# A helical minibinder for a Drosophila PWWP domain

The target is the PWWP domain of the Drosophila melanogaster bromodomain-containing protein homolog: PLQLVWAKCRGYPWYPALILDPKTPKGFVYNGVPLPAPPTDVLALRKNCLDEIVFLVLFFDVKRTWQWLPANKL

The starting binder has 85 residues: QGNLKLILMVMRQHPPDSEKLRSTVNEVIRFVKLMPSSKTKLWIKKLRKILKEVEKAEKKGEANKKTVRRLQKKLEKVRKEVINQ

Backbone model:
């Protein structure tokens, strides 16, 4: 967790992002930048992932998109 | 805003290839379009010029590490101007 990466969603280009711990608390600040806590609906989506190992990713797009991604997409 | 700082950190830690640079320039354009600034048109023009240079290098088979790094630095310069607004 807390690793800066390029990450890829299907149908989209590689994009700058951060791997976050699902248990990251509210009010967390990373390198001087406050980050949102993972929303509960995003955390609930983990159960729908078929991959054995997935990582919680926060994209640095305008909307701060959250996604669960397997290692081969990082 | 904080996103541009984090984007820069990713690029510095993991230098992009031309594809990643192109996607990043496009996202910076999206951020700039949302900003209330008299300089917005100037920044978008500079960013679109960088995008054209990336595409030109790709078409010529010249999107090597040196060229991509030079264009990355141009993007970083524009980002600094935006933040110093």
């Amino acid at each position: 967790p807390l690793q800066l990466v390029w990450a890829k969603c299907r149908g989209y280009p590689w994009y700058p992002a951060l791997i976050l711990d699902p248990k990251t608390p509210k009010g967390f600040v990373y390198n001087g930048v406050p980050l949102p806590a993972p929303p509960t609906d995003v955390l609930a989506l983990r159960k729908n992932c078929l991959d054995e190992i997935v990582f919680l990713v926060l994209f640095f797009d305008v909307k701060r998109t959250w996604q669960w991604l397997p290692a081969n997409k990082l | 805003q904080g996103n541009l700082k984090l984007i820069l950190m990713v690029m510095r830690q993991h230098p992009p290839d031309s594809e990643k640079l192109r996607s990043t320039v496009n996202e910076v354009i999206r951020f700039v379009k949302l900003m209330p600034s008299s300089k917005t048109k100037l920044w978008i023009k500079k960013l679109r010029k960088i995008l054209k240079e990336v595409e030109k290098a790709e078409k010529k088979g010249e999107a090597n590490k040196k060229t991509v790094r030079r264009l990355q630095k141009k993007l970083e310069k524009v980002r600094k101007e935006v933040i110093n607004q």

On the target, the site combines strand residues, including Leu4, Trp6, Tyr15 and Pro16, with loops bearing Pro13, Trp14, Tyr30, Val33, Phe60 and Val62. Target Asn31, Asp61 and Arg64 add polar groups to this largely aromatic and aliphatic surface, which the binder meets with its first two helices and their connecting loop.

All structures and binding outcomes here are computed predictions, not measurements. Each round mutates the current lead, the best binder so far, and is compared with it.

## Round 1: Ile7→Met, Lys20→Glu and Phe31→Asn

In the starting binder, Ile7 of helix 1 rests on target Pro16 and Phe60. On helix 2, Lys20 lies against target Trp6 and Trp14, and Phe31 against target Asp61 and Val62.

The triple mutant comes out slightly ahead in the prediction and becomes the current lead. Met7 touches only target Pro16, Glu20 keeps both tryptophans, and binder Asn31 grazes target Val62. Binder Glu19 gains a hydrogen bond to the target's Trp14 backbone, but no single mutation can be credited.

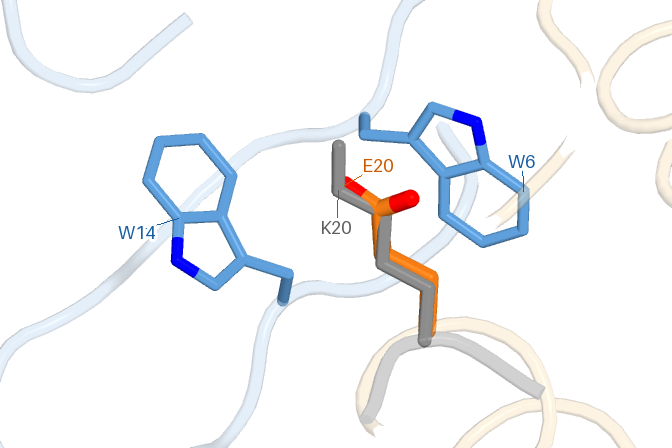
Lys20→Glu beside target Trp6 and Trp14, with the old side chain gray, the new one orange and target residues blue. These views use one predicted model apiece and draw its polar contacts as dashes; the text follows the consensus of the predictions, so the two can differ.

## Round 2: Met9→Gln

Met9, on helix 1, contacts target Leu4 and Asn31. With glutamine, predicted binding is weaker, so methionine stays. Gln9 hydrogen-bonds to target Asn31 but leaves Leu4, suggesting that the polar bond does not repay the lost hydrophobic contact.

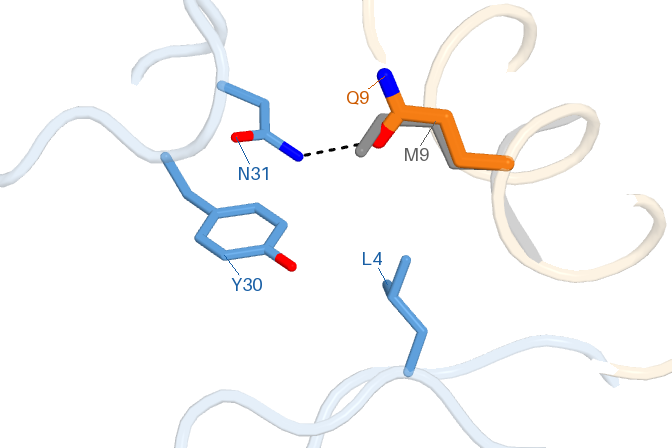
Met9→Gln with target Leu4, Tyr30 and Asn31.

## Round 3: Met7→Ile, Glu19→Asn and Asn31→Gln

Met7 touches target Pro16, Glu19 meets target Pro13 and the Trp14 backbone, and binder Asn31 brushes target Val62. Predicted binding is essentially unchanged by the three replacements, and the current lead stands. Ile7 reaches target Phe60 and Gln31 bonds to its backbone, while Asn19 retains only faint contacts. Gains and losses may cancel.

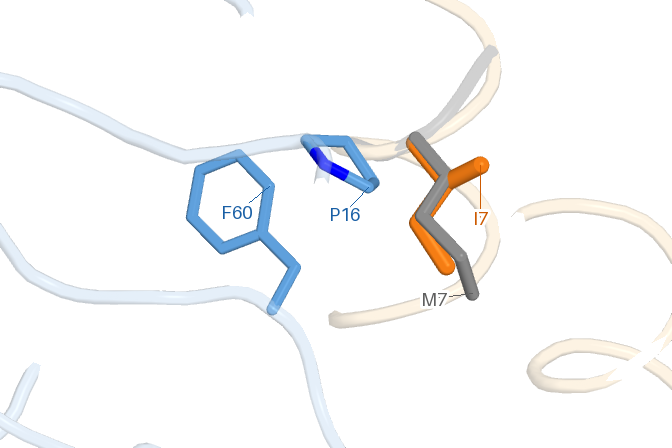
Met7→Ile with target Pro16 and Phe60.

## Round 4: Asn3→Asp, Ser23→Gly and Glu27→Asn

All three original residues hydrogen-bond to the target's backbone: Asn3 at Phe60 and Asp61, Ser23 at Trp14, and Glu27 at Val62. Asn3 also bonds to target Arg64.

The combination is predicted to be severely damaging and is dropped. No reliable bound arrangement emerges. Plausibly, aspartate and glycine remove side-chain hydrogen-bond donors while asparagine shortens the reach of position 27.

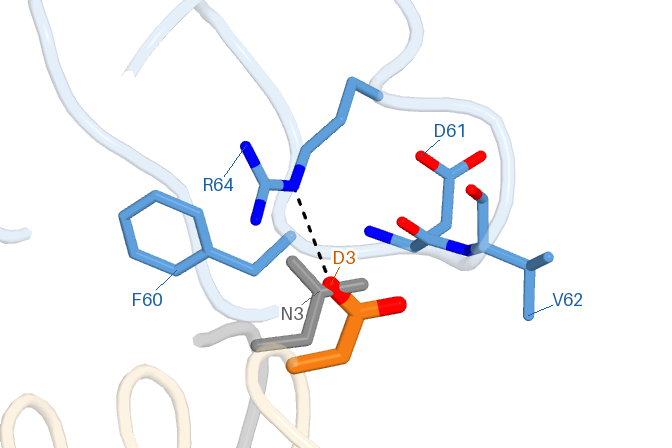
Asn3→Asp with target Phe60, Asp61, Val62 and Arg64.

## Round 5: Ser23→Val and Thr40→Val

Ser23, on helix 2, sits against target Pro13 and Tyr15 and bonds to the Trp14 backbone. Thr40, on helix 3, has no lasting target contact.

The pair is computed to be favorable and is carried forward. Val23 keeps both packing partners without the hydrogen bond, and Val40 stays off the interface. Binder Met7 gains target Phe60, while Glu19 loses its backbone bond. A small hydrophobic group probably suits the proline and tyrosine rings, although position 40 may contribute.

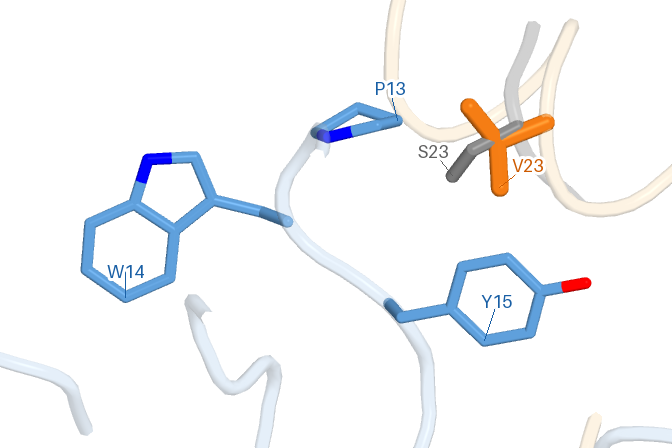
Ser23→Val with target Pro13, Trp14 and Tyr15.

## Round 6: Gln1→Ser

At the binder's N-terminus, Gln1 only grazes target Arg64. Predicted binding is improved with serine, which joins the current lead. Ser1 has no persistent target partner, so the contacts do not explain the gain.

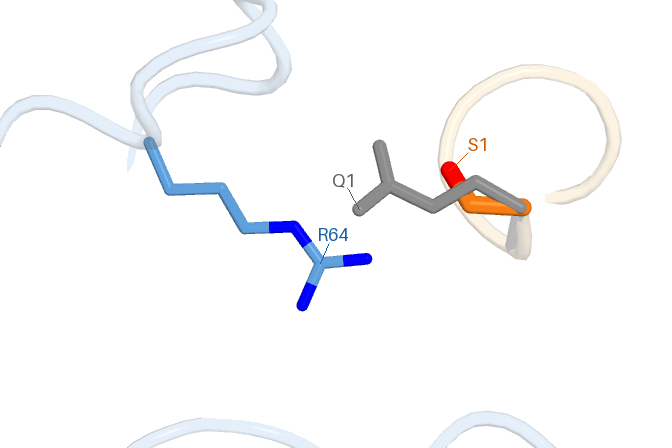
Gln1→Ser with target Arg64.

## Round 7: Gln13→Glu

Gln13, at the end of helix 1, lightly touches target Leu4. The glutamate variant comes out behind in the prediction and is set aside. The light touch remains, but binder Asn3 loses its bond to target Phe60, and binder His14 and Glu20 stop packing against target Trp6 and Trp14, respectively. The new charge may act indirectly.

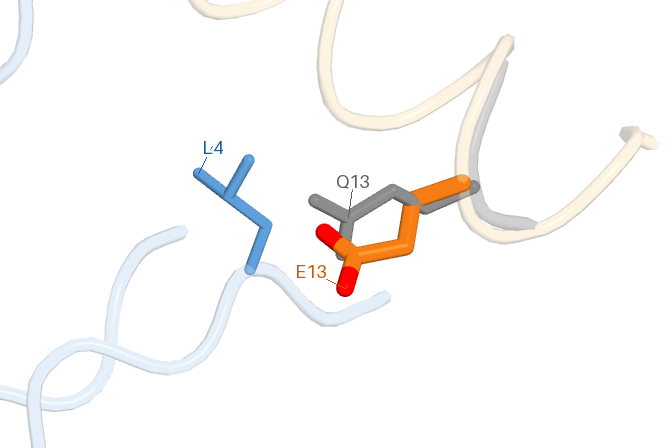
Gln13→Glu with target Leu4.

## Round 8: Met11→Arg and Val23→Tyr

Met11 of helix 1 leans on target Trp6, and Val23 on target Pro13 and Tyr15. Predicted binding is far weaker for the double mutant, which is discarded. Its placement on the target is uncertain. A charge at a hydrophobic contact, a large ring in valine's space, or both could be responsible.

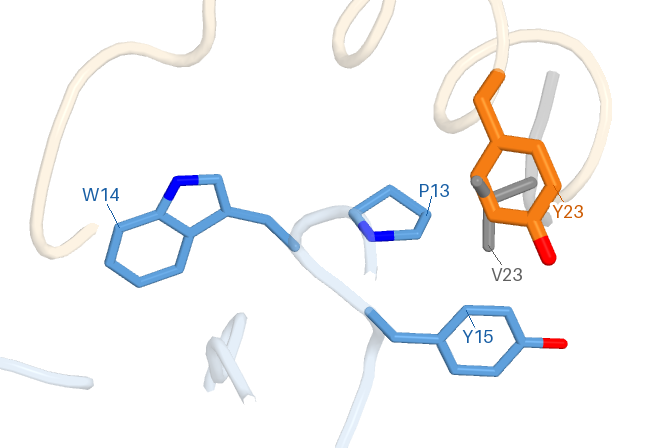
Val23→Tyr with target Pro13, Trp14 and Tyr15.

## Round 9: Glu27→Leu

Glu27, on helix 2, lies against target Tyr15 and Asp61 and hydrogen-bonds to Tyr15 and the Val62 backbone. Leucine is computed to be slightly unfavorable, so glutamate remains. Leu27 loses both bonds but keeps the packing and adds target Pro16, which may offset much of the cost.

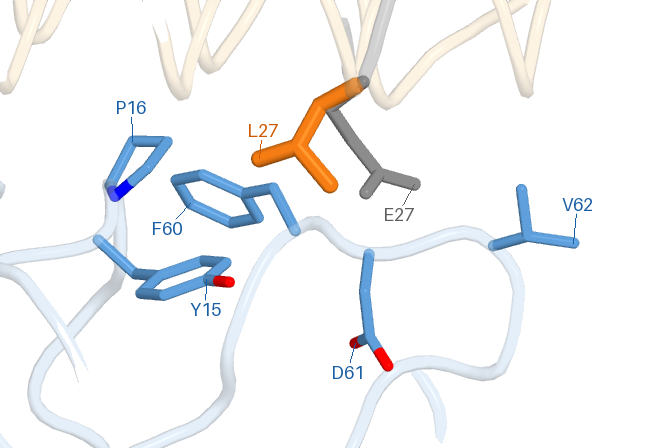
Glu27→Leu with target Tyr15, Pro16, Asp61 and Val62.

## Round 10: Asn3→Asp, Glu20→Lys and Val23→Ser

Asn3, early in helix 1, bonds to target Arg64 and the backbone of Phe60 and Asp61. Glu20 contacts target Trp6 and Trp14, and Val23 target Pro13 and Tyr15.

This variant falls far behind in the prediction and is dropped. Lys20 keeps both tryptophans, and Ser23 trades target Tyr15 for the Trp14 backbone. Asp3 forms a salt bridge with target Arg64 but loses both backbone bonds. The missing amide may matter, as in round 4, though neither round isolates it.

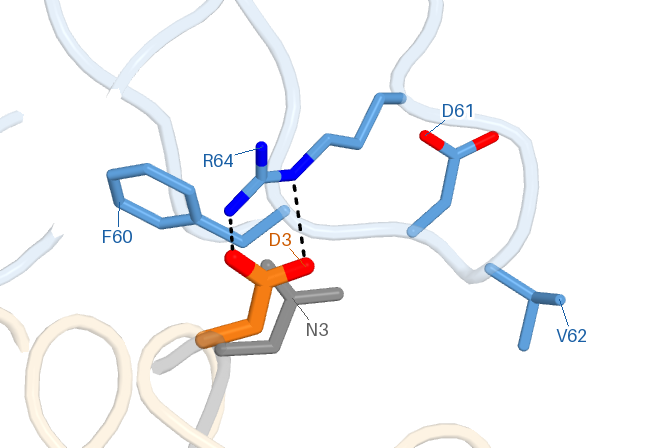
Asn3→Asp beside target Phe60, Asp61 and Arg64.

## Round 11: Leu6→Tyr and Met11→Leu

On helix 1, Leu6 nestles among target Tyr30, Val33 and Phe60, while Met11 meets target Trp6. Predicted binding is greatly reduced, and neither mutation is kept. The complex cannot be modelled with confidence. Tyrosine may crowd the hydrophobic cluster, and branched leucine may fit the tryptophan less well than flexible methionine.

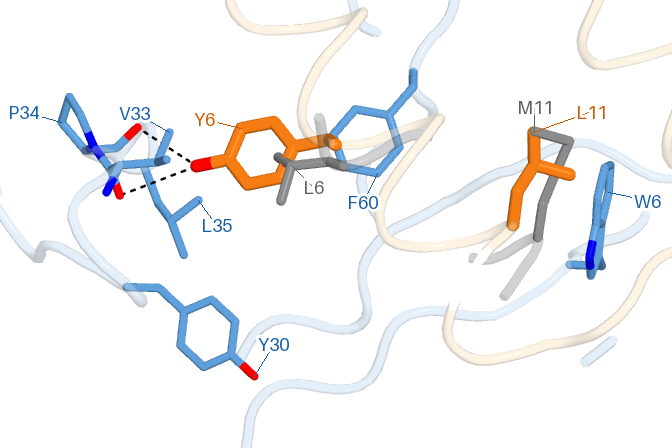
Leu6→Tyr and Met11→Leu with target Trp6, Tyr30, Val33 and Phe60.

## Round 12: Gln13→Glu, Pro36→Ser and Arg79→Ile

Gln13 skims target Leu4, while Pro36, in a binder loop, and Arg79, on helix 4, make no regular target contact.

Together the mutations are predicted to be slightly advantageous, and all enter the current lead. None of the new residues steadily touches the target, but binder Lys5 gains target Val33 and Met9 gains target Tyr30. Since Glu13 alone is unfavorable in round 7, one or both companions presumably compensate, perhaps through the binder's fold.

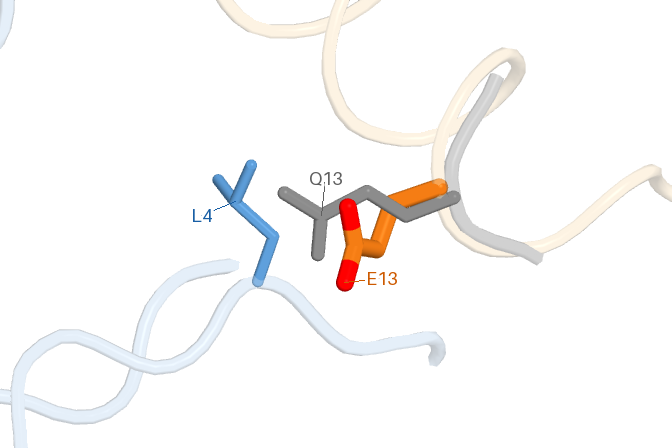
Gln13→Glu beside target Leu4.

## Round 13: Val23→Leu and Glu27→Asn

Both original residues contact target Tyr15, with Val23 also on target Pro13 and Glu27 on target Asp61 and Val62. The pair is computed to be strongly unfavorable and is not retained. Leu23 touches only target Pro13. Asn27 keeps target Tyr15 but leaves Asp61 and bonds to the Phe60 backbone instead of Val62. The altered side-chain lengths may seat helix 2 less well.

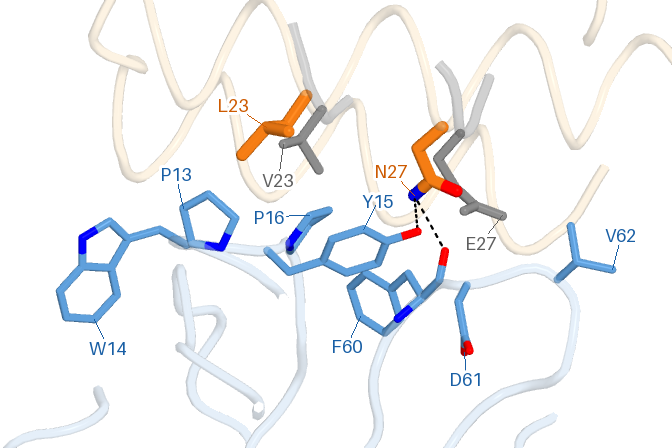
Val23→Leu and Glu27→Asn with target Pro13, Tyr15, Phe60 and Val62.

## Round 14: Glu20→Tyr

Glu20 rests against target Trp6 and Trp14. With tyrosine there, predicted binding is much weaker, and glutamate stays. Tyr20 still meets both tryptophans, while binder Glu19 slips off target Pro13. The rigid ring may be hard to accommodate, but the contacts scarcely explain so large a loss.

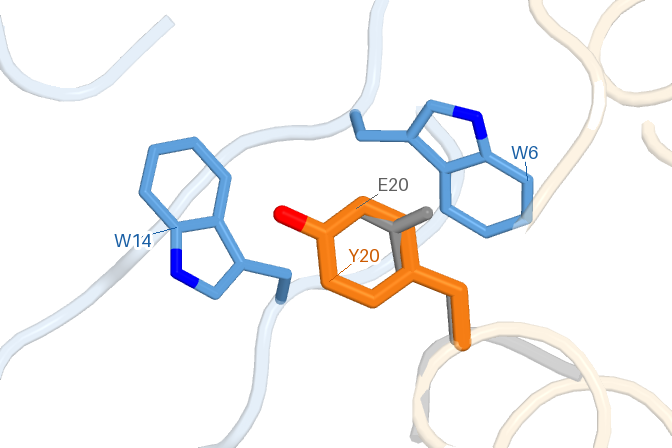
Glu20→Tyr with target Trp6 and Trp14.

## Round 15: Met7→Phe

Met7 spans target Pro16 and Phe60. Phenylalanine is probably damaging in the prediction and is not adopted. It keeps both partners, yet binder Asn3 and Glu27 lose packing against target Phe60 and Asp61, respectively, and binder Arg30 loses a hydrogen bond to target Tyr15. The ring may displace its neighbors.

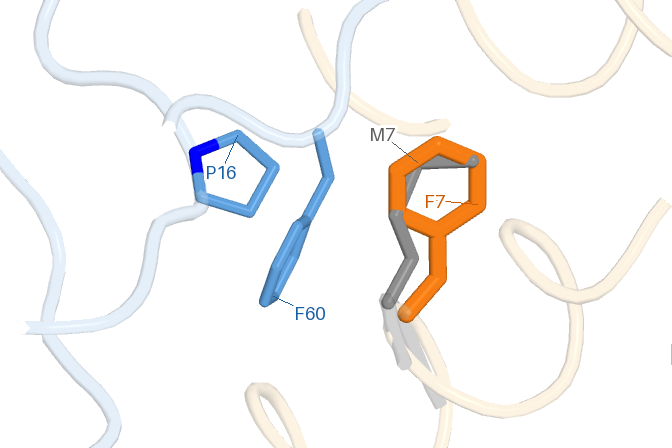
Met7→Phe with target Pro16 and Phe60.

## Round 16: Leu6→Ser, Met7→Val and Val23→Thr

Leu6 contacts target Tyr30, Val33 and Phe60; Met7, target Pro16 and Phe60; and Val23, target Pro13 and Tyr15. Predicted binding is sharply reduced, leaving the current lead in place. Thr23 preserves its partners, but Ser6 keeps only target Phe60 and Val7 hardly reaches the surface. Thinner hydrophobic packing along helix 1 is a likely cause.

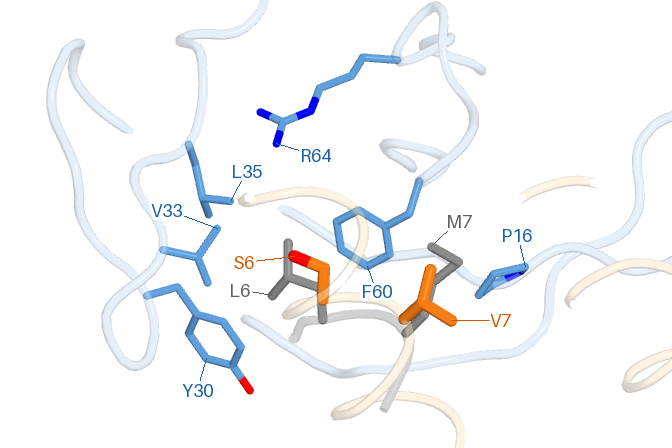
Leu6→Ser and Met7→Val with target Pro16, Tyr30, Val33 and Phe60.

## Round 17: Glu19→Tyr, Glu20→Gln and Val23→Ser

Along helix 2, Glu19 touches target Pro13, Glu20 the two target tryptophans, and Val23 target Pro13 and Tyr15. The set is computed to be unfavorable and is dropped. Gln20 holds both tryptophans, Tyr19 finds no stable partner, and Ser23 again exchanges target Tyr15 for the Trp14 backbone. Reduced packing on this patch may explain the decline.

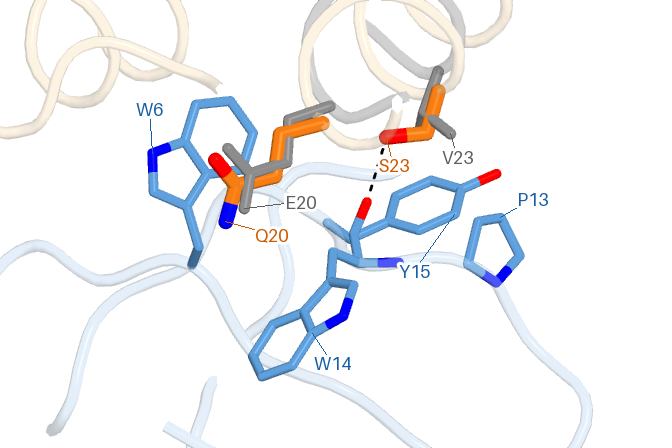
Glu20→Gln and Val23→Ser with target Trp6, Pro13, Trp14 and Tyr15.

## Round 18: Met7→Ile, Glu20→Lys and Lys45→Arg

Met7 lies on target Pro16 and Phe60 and Glu20 on target Trp6 and Trp14, while Lys45 of helix 3 is off the interface. The mutations are predicted to be tolerated, with no clear gain, so the current lead is kept. Ile7 makes only slight contact and Arg45 no lasting one. Lys20 retains both tryptophans, hinting that a flexible chain matters more here than the sign of its charge.

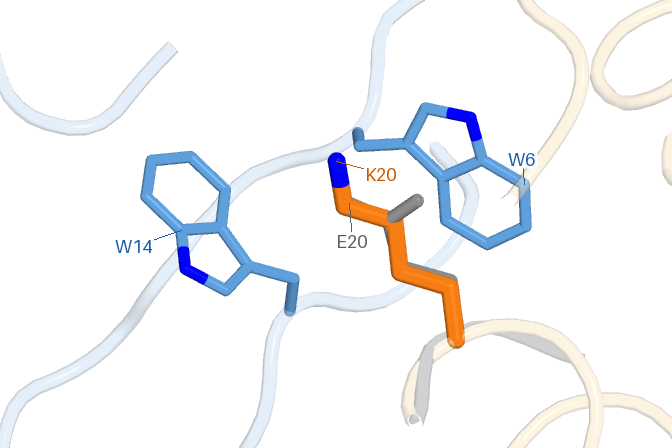
Glu20→Lys with target Trp6 and Trp14.

## Round 19: Glu19→Arg and Glu27→Met

Glu19 contacts target Pro13, and Glu27 hydrogen-bonds to target Tyr15 and the Val62 backbone. The double mutant comes out behind in the prediction and is set aside. Arg19 merely brushes the proline. Met27 touches target Tyr15, Pro16, Phe60 and Asp61 but forms neither bond. As in round 9, extra packing seems not to replace the polar contacts fully, though Arg19 may share the cost.

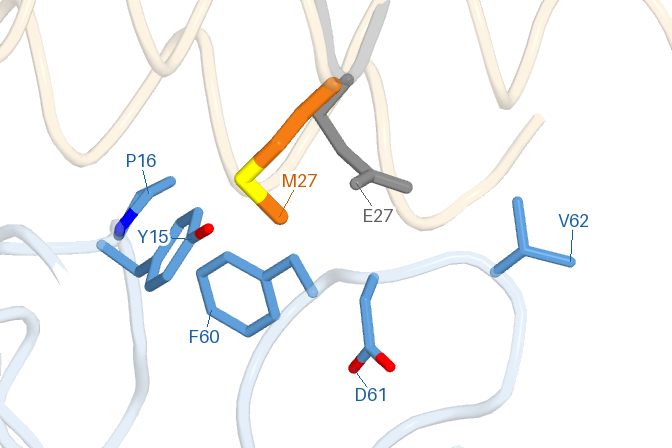
Glu27→Met with target Tyr15, Pro16, Phe60, Asp61 and Val62.

## The final design

The best design is that of round 12, with a confidently modelled interface and predicted binding far stronger than at the start. It carries Gln1→Ser, Ile7→Met, Gln13→Glu, Lys20→Glu, Ser23→Val, Phe31→Asn, Pro36→Ser, Thr40→Val and Arg79→Ile.

Its sequence is: SGNLKLMLMVMREHPPDSEELRVTVNEVIRNVKLMSSSKVKLWIKKLRKILKEVEKAEKKGEANKKTVRRLQKKLEKVIKEVINQ

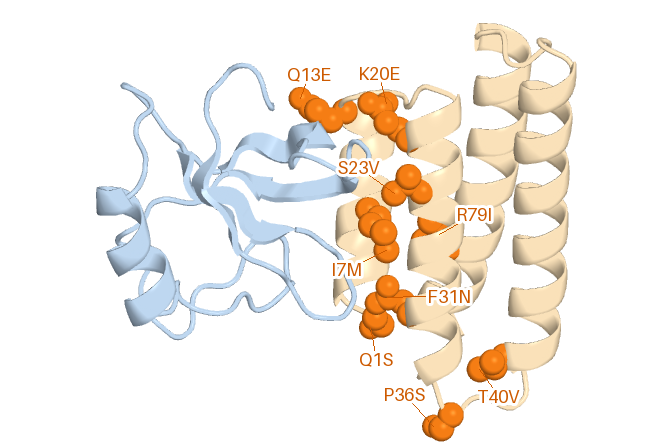
The final complex, with the target pale blue, the binder pale orange and side chains that differ from the start as orange spheres.

## What this target wants from a binder

On helix 1, the predictions favor a nonaromatic hydrophobic face: Leu6, Met7, Met9, Val10 and Met11 cover target Leu4, Trp6, Pro16, Tyr30, Val33 and Phe60. Isoleucine also appears acceptable at position 7. Binder Asn3 and His14 flank this face with hydrogen bonds to the target's backbone, although the roles of Val10 and His14 rest on modelled contacts alone.

On helix 2, they favor a flexible glutamate or lysine at position 20 against the target's tryptophans, a compact valine at 23 against target Pro13 and Tyr15, and glutamate at 27 bonding to target Tyr15 and the Val62 backbone. Outside the interface, serine is preferred to glutamine at position 1.

Single mutations argue against tyrosine at binder position 20, glutamine at 9, glutamate on its own at 13, probably phenylalanine at 7 and, mildly, leucine at 27. With less certain attribution, the combined mutations disfavor aspartate at 3, serine or tyrosine at 6, arginine or leucine at 11, and side chains larger than valine at 23.